The starting design is a 93-residue minibinder that lays its fourth helix against a largely helical patch of a DUF2218 domain-containing protein from Acinetobacter. All structures and changes in binding described here come from computation, not experiment.

Target sequence: MKSTADIFTTDAARIAKRLVNHWKHKFEIEQESSSFTIIMPEAWVLLSPQPEHLHVSIEASEEKLSHLEHVVLDHLIRMGQTPLTATWTQV

Starting binder sequence: GFDEVVRAFLEQFRGNPRVLRELRRQPRAVRRALRRGRRDVRREVALGRLRDRSDYLSEMTEIVMAAADRLGVEDPDDFDDESLERMYRASLR

Predicted starting complex, target first:
Amino acid sequence: MKSTADIFTTDAARIAKRLVNHWKHKFEIEQESSSFTIIMPEAWVLLSPQPEHLHVSIEASEEKLSHLEHVVLDHLIRMGQTPLTATWTQV
Amino acid sequence: GFDEVVRAFLEQFRGNPRVLRELRRQPRAVRRALRRGRRDVRREVALGRLRDRSDYLSEMTEIVMAAADRLGVEDPDDFDDESLERMYRASLR
């Protein structure tokens, strides 16, 4: 099951790189161009920075998706040291 | 000791000479930021939250990022695991 959000920020690349550096000790990271995929047990998180937003895509089981949405947002807020909001759209 | 924490922190920036010069210009601010970081990692250890190497390397990475924010400098280009581990070990002594 898949969920996506566009998080308004002009700092998307720095925030994404910080989250990747924080999680590379626990999870496998794949990078393509300016995007990062964080590979977790039975889940994955795609971070796609844009000039005025960070696009986030999460794929996980239905049971775990909502929790992972909260975990990812909480970590992004910590990495950016700034309030961020996300509206998750399930696909 | 704590001097070892400071040295290991500065080693994170060995590939960033402009940042390293800026950090060396403010030695008291660096020590203050790292005392906060040491308190934070000791707290996480006491709460049982740092159970393996990946846990404490992630925590030390966050401590370096928080210190960089407080000190007004850019993050390291890459985080060096050996220097992070030295910071961790020294923070617990």

Along that helix, binder Ser54 and Leu57 rest against target His25, Ser58 hydrogen-bonds with target His22, and Thr61 meets target Asn21 and His25. Binder Met65 lies against target Arg18, and Phe79 reaches target Asn21 from a loop. Salt bridges join binder Asp55 to target Lys26, Glu62 to target Arg78, Asp69 to target Arg14 and Arg18, and Asp75 to target Arg18. Every substitution below is in the binder.

Q: What does N16Y/E59F/T61I do? Of the residues replaced, only Thr61 steadily engages the target, touching Asn21 and hydrogen-bonding to His25.

A: Predicted affinity is essentially unchanged, and the starting design stays. Ile61 still touches target Asn21, while target His25 bonds to binder Asp81 instead. The threonine hydroxyl seems dispensable here, perhaps because isoleucine keeps a similar branched shape.

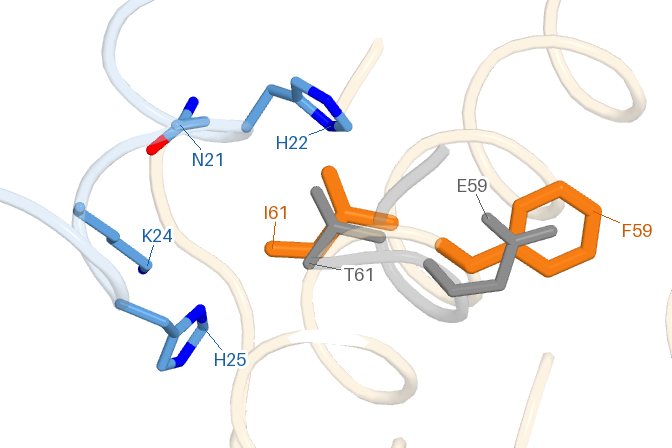
T61I and E59F near target Asn21, His22 and His25, with old side chains in gray, new ones in orange and target residues in blue. Throughout, dashed lines are the polar contacts of just the one model drawn; only those that persist from model to model count as bonds in the text.

Q: Binder Ser58 hydrogen-bonds to the backbone of target His22. How does S58H fare?

A: It is predicted to bind more weakly. His58 keeps a bond to that backbone and leans on target His22 and Lys26, but binder Ser54, Thr61 and Glu62 lose packing contacts. The bulky ring probably shifts how the helix sits.

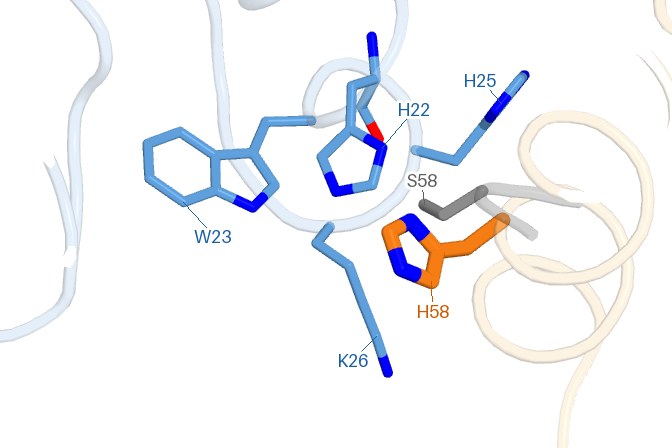
S58H beside target His22, Trp23, His25 and Lys26.

Q: What about T61H/E62Y/D75Y? Thr61 meets target Asn21 and His25, Glu62 meets target Arg78 and Met79, and Asp75 pairs with target Arg18.

A: The predicted loss is large, and the binder can no longer be placed reliably. Removing acidic partners of the target's arginines is a plausible cause, as is crowding at position 61, but their effects cannot be separated.

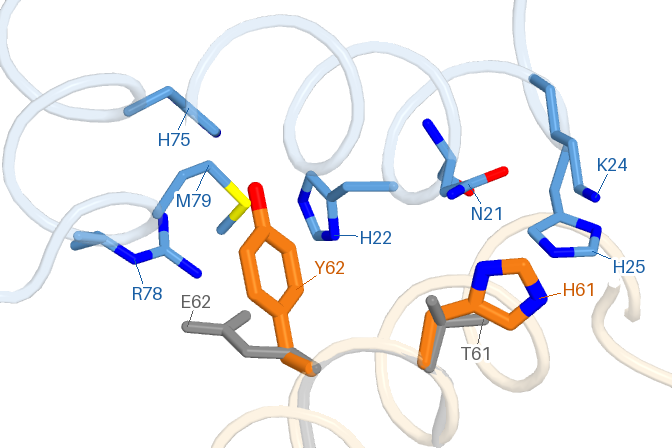
E62Y and T61H, overlaid on the earlier design's pose, near target Asn21, His25, Arg78 and Met79.

Q: Binder Leu57 covers target His25, Glu62 reaches target Arg78 and Met79, and Phe79 touches target Asn21. What follows from L57E/E62D/F79Y?

A: Predicted affinity decreases sharply, with no trustworthy model of the complex. Glutamate puts charge where a nonpolar side chain lay, and the shorter aspartate may struggle to reach target Arg78. Either could contribute.

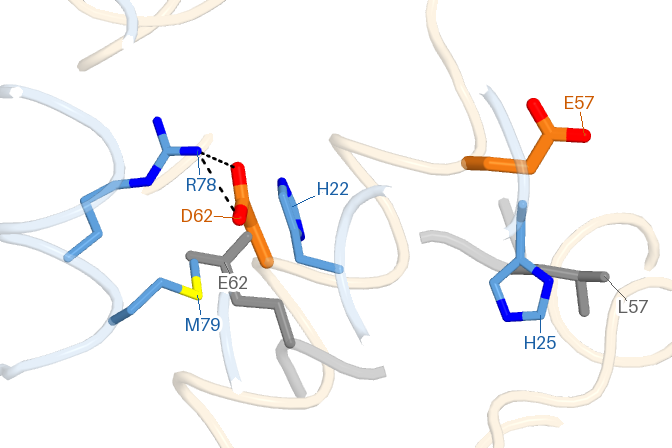
E62D and L57E with target His22, His25, Arg78 and Met79.

Q: Binder Ser54 rests against target His25. What happens when S54A removes its hydroxyl?

A: The variant is predicted to bind more tightly and becomes the best design so far. Ala54 touches the same histidine, so the contacts do not explain the gain. Alanine favors a helix more than serine does, which may help.

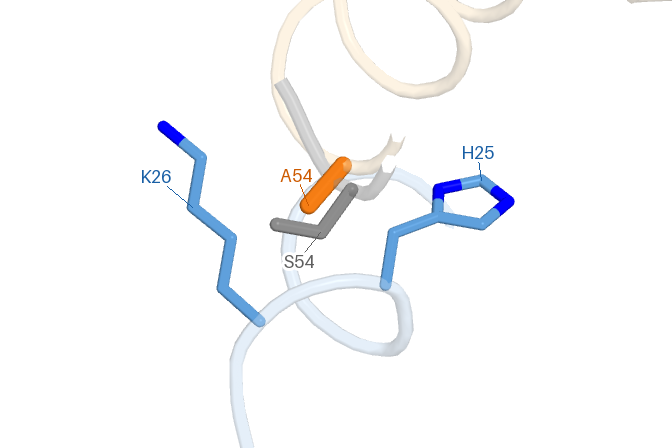
S54A next to target His25 and Lys26.

Q: With Ala54 in place, binder Asp81 in the fifth helix hydrogen-bonds to target His25. What is the effect of D81A?

A: It is computed to be about neutral and is not kept. Ala81 has no lasting target contact, while binder Met65 picks up target Met79. The lost bond appears either to be worth little or to be offset.

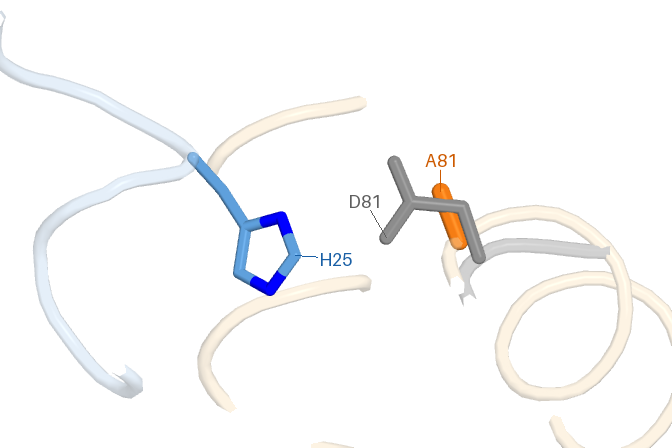
D81A and target His25.

Q: How does M60D/D69E/D75A compare? Met60 has no steady target partner, Asp69 pairs with target Arg14 and Arg18, and Asp75 also pairs with Arg18.

A: It is predicted to bind far more weakly, and its placement is uncertain. The variant alters the acids around target Arg18 and puts aspartate, a poor helix former, into the binding helix. Any of these changes might be responsible.

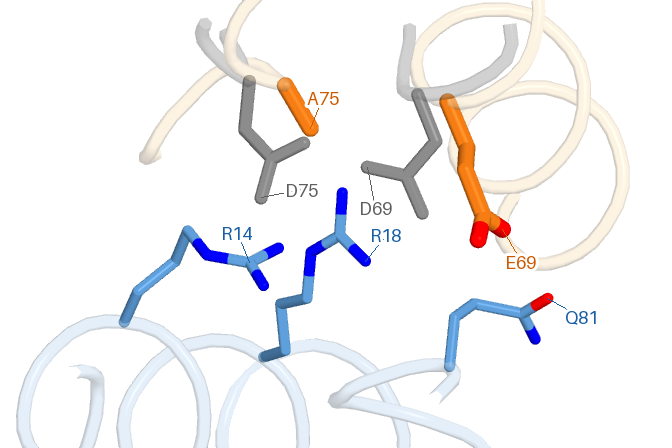
D69E and D75A, overlaid on the earlier design's pose, near target Arg14, Arg18 and Gln81.

Q: Binder Leu57 touches target His25, Ser58 sits on target His22, and Asp69 bridges target Arg14 and Arg18. Where does L57N/S58E/D69Q lead?

A: It leads to a large predicted loss, without a dependable binding geometry. Gln69 lacks the charge for salt bridges, Asn57 offers less nonpolar surface, and Glu58 adds bulk. All are reasonable suspects.

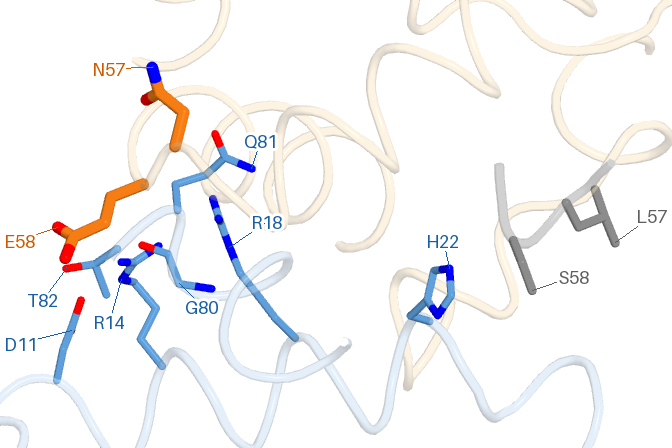
S58E and L57N, overlaid on the earlier design's pose, with target Arg14, Arg18 and His22.

Q: What does A8E/A54D/L92V bring? Ala54 touches target His25, while Ala8 and Leu92, in the first and fifth helices, make no steady target contact.

A: The combination is computed to be strongly unfavorable, and no convincing pose emerges. Asp54 may be responsible, since it brings charge to a packing position, though the other substitutions could disturb the binder's fold.

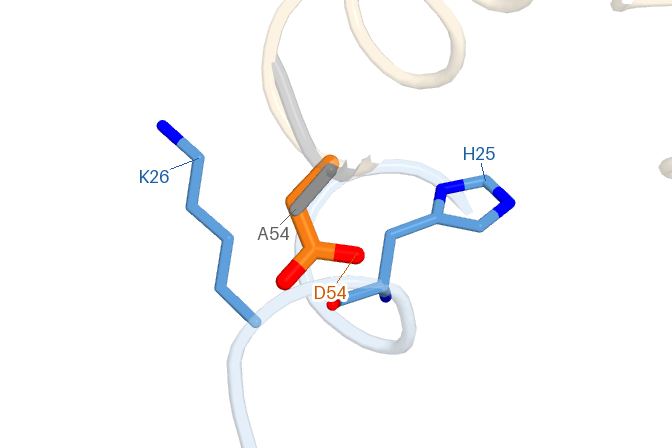
A54D, overlaid on the earlier design's pose, beside target His25 and Lys26.

Q: And L57Y/D69H/D78E? Leu57 lies on target His25, Asp69 pairs with target Arg14 and Arg18, and the binder's loop residue Asp78 has no regular target partner.

A: It is predicted to bind much more weakly, with no clear docking arrangement. Histidine probably cannot replace the aspartate's salt bridges, and tyrosine may crowd target His25, but neither substitution is tested alone.

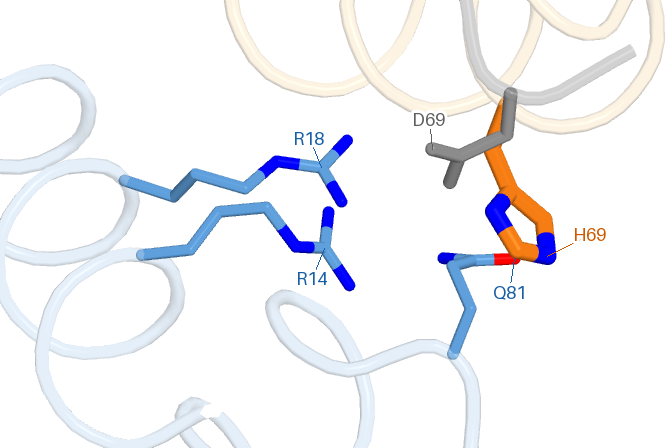
D69H with target Arg14, Arg18 and Gln81.

Q: Binder Leu84, in the fifth helix, only grazes target His25. What comes of L84F?

A: Predicted affinity decreases greatly. Phe84 makes no steady target contact, but losing so faint a touch hardly explains the result. The ring may instead upset the packing of the binder's own helices.

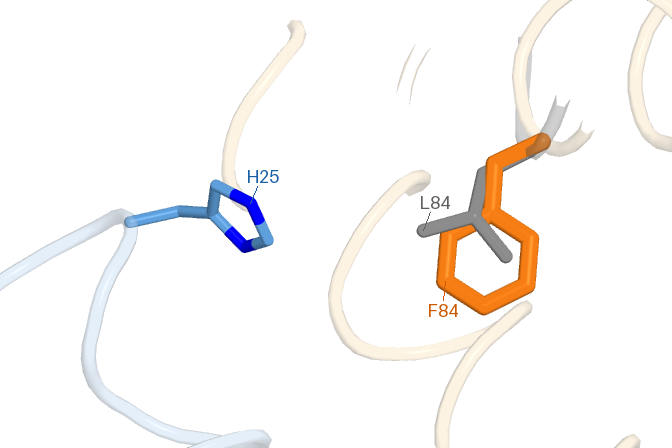
L84F near target His25.

Q: The ring of binder Phe79 lies against target Asn21. How does F79R do?

A: This substitution alone gives a large predicted loss and leaves the binding mode unresolved. It probably sacrifices aromatic packing while bringing positive charge toward a target surface rich in lysine and arginine.

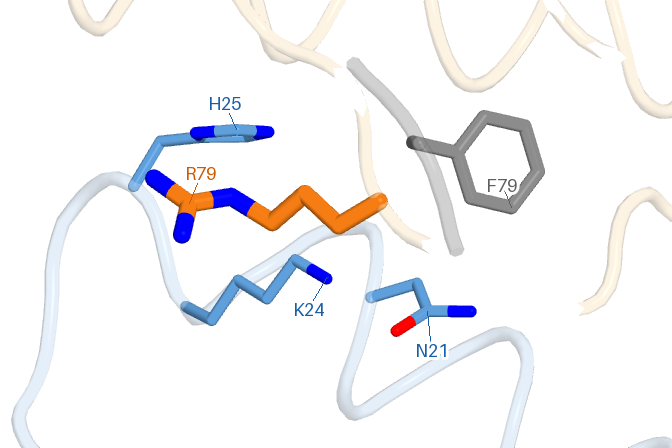
F79R beside target Asn21, Lys24 and His25.

Q: Binder Leu57 presses against target His25. What does L57Q change?

A: Predicted affinity decreases, although Gln57 still touches that histidine. A polar amide is presumably a poorer partner for the ring than leucine's hydrocarbon surface.

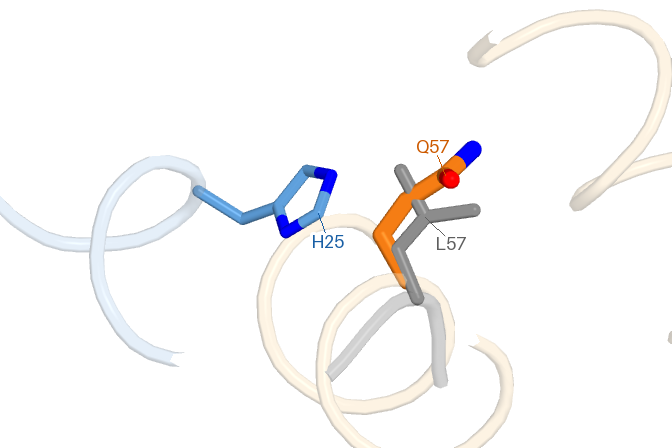
L57Q and target His25.

Q: How does S58A/E59F/M87F turn out? Ser58 touches target His22 and bonds to its backbone, while Glu59 and the fifth helix's Met87 lack steady target contacts.

A: It yields a predicted gain and becomes the best design so far. Ala58 nestles against target His22 with a backbone hydrogen bond, Phe59 brushes the same residue, and Phe87 has no steady target partner. Binder Thr61 now bonds to target His22, Met65 reaches target Met79, and Phe79 makes a backbone bond with target Lys24, while Ala54 leaves target His25 and Thr61 leaves target Asn21. The helix may be settling into a better fit, but no single substitution can take the credit.

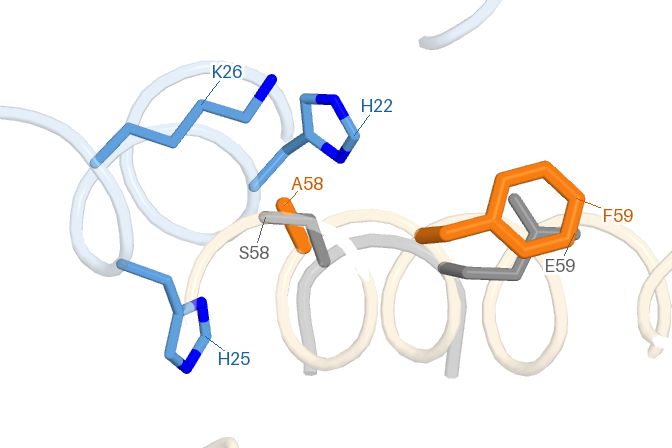
S58A and E59F near target His22, His25 and Lys26.

Q: Binder Thr61 now hydrogen-bonds to target His22, whereas Ala66 in the same helix and Glu74 in the loop have no steady target partners. What does T61Q/A66T/E74P do?

A: It is computed to be highly unfavorable. Gln61 engages target Asn21 and His25, and Thr66 bonds to target Gln81. However, binder Ala58 loses its bond to target His22, and Glu62 and Met65 leave target Met79. The new contacts apparently displace more useful ones.

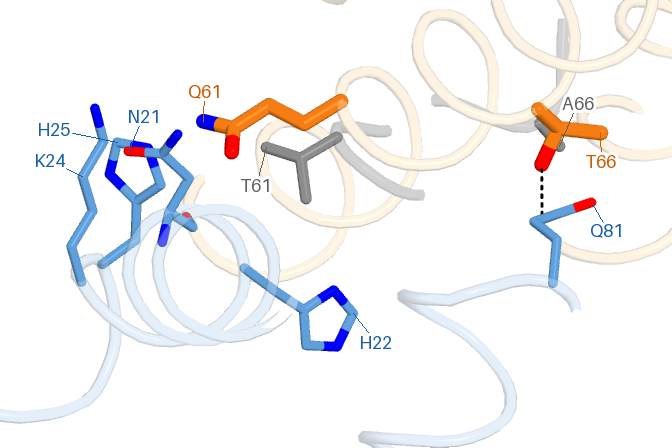
T61Q and A66T with target Asn21, His22, His25 and Gln81.

Q: What about A54R/F59A/D75E? Ala54 now rests on target Lys26, Phe59 skims target His22, and Asp75 pairs with target Arg18.

A: Predicted affinity decreases steeply. Arg54 touches target His25 and Lys26, Ala59 loses contact, and Glu75 keeps the salt bridge. Binder Thr61 loses its bond to target His22, and Met65 leaves target Met79. Positive charge beside target Lys26 may contribute, though its effect is not isolated.

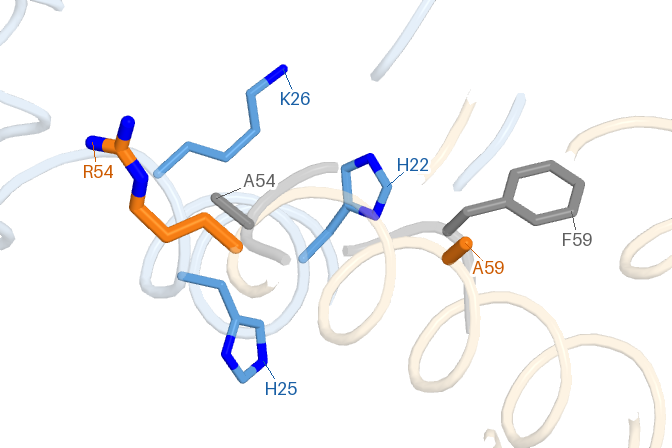
A54R and F59A beside target His22, His25 and Lys26.

Q: What does T61Q do alone, replacing the threonine that bonds to target His22?

A: The predicted loss is large. Gln61 hydrogen-bonds to target His25 and the Asn21 backbone instead of His22, and binder Phe79 loses its backbone bond with target Lys24. The longer side chain probably fits poorly, which could also account for the result of T61Q/A66T/E74P.

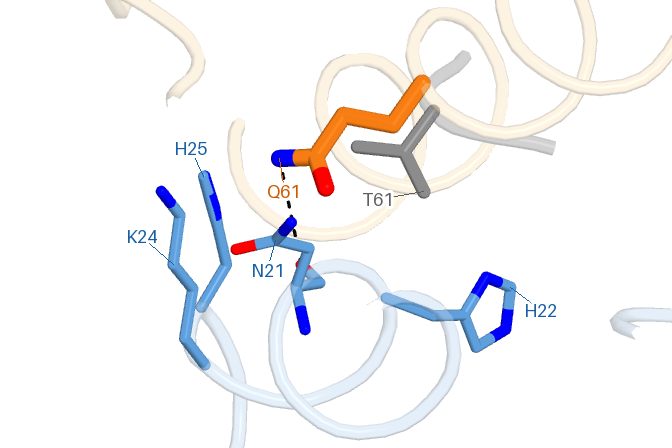
T61Q among target Asn21, His22, Lys24 and His25.

Q: Binder Phe79 touches target Asn21 and makes a backbone bond with target Lys24. What happens with F79Y?

A: Predicted affinity holds about level, and phenylalanine stays. Tyr79 still lies on target Asn21, although the Lys24 bond disappears, as does binder Met65's backbone bond with target Arg18. Set against F79R, this suggests that an uncharged aromatic ring is what matters.

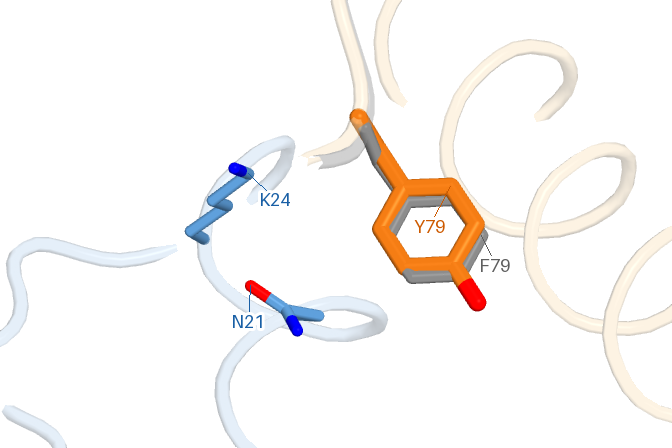
F79Y with target Asn21 and Lys24.

The best design overall carries S54A/S58A/E59F/M87F. It is predicted to bind more tightly than the starting design, and its interface is modelled with confidence.

Final binder sequence: GFDEVVRAFLEQFRGNPRVLRELRRQPRAVRRALRRGRRDVRREVALGRLRDRADYLAFMTEIVMAAADRLGVEDPDDFDDESLERFYRASLR

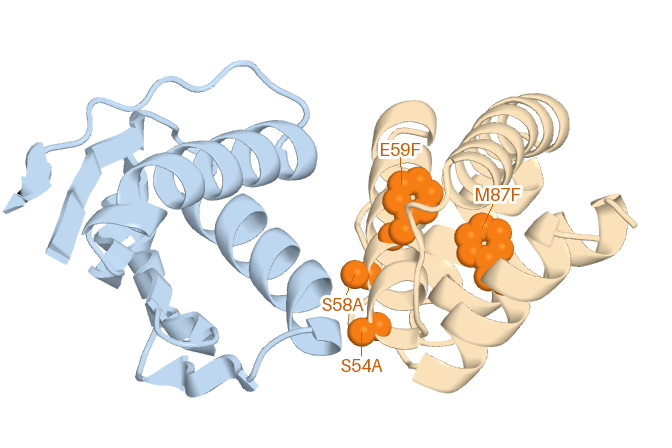
The whole final complex, with the target in pale blue, the binder in pale orange and side chains that differ from the start as orange spheres.

Against this target, the predictions favor a close-fitting helix surrounded by acidic side chains. Binder Asp55, Glu62, Asp69, Asp75 and Asp78 meet the target's Lys26, Arg78, Arg14, Arg18 and Lys24, although none of these acids is tested alone. Near target His22, His25 and Lys26, the favored binder residues are small at 54 and 58, leucine at 57, and compact and branched at 61. Binder Met65 spans target Arg18 and Met79, and an aromatic ring at binder position 79 covers target Asn21.

The predictions disfavor histidine at binder position 58, glutamine at 57 or 61, arginine at 79 and phenylalanine at 84. They also suggest caution about removing acids that face the target's arginines, or adding hydrogen bonds at the expense of the helix's fit.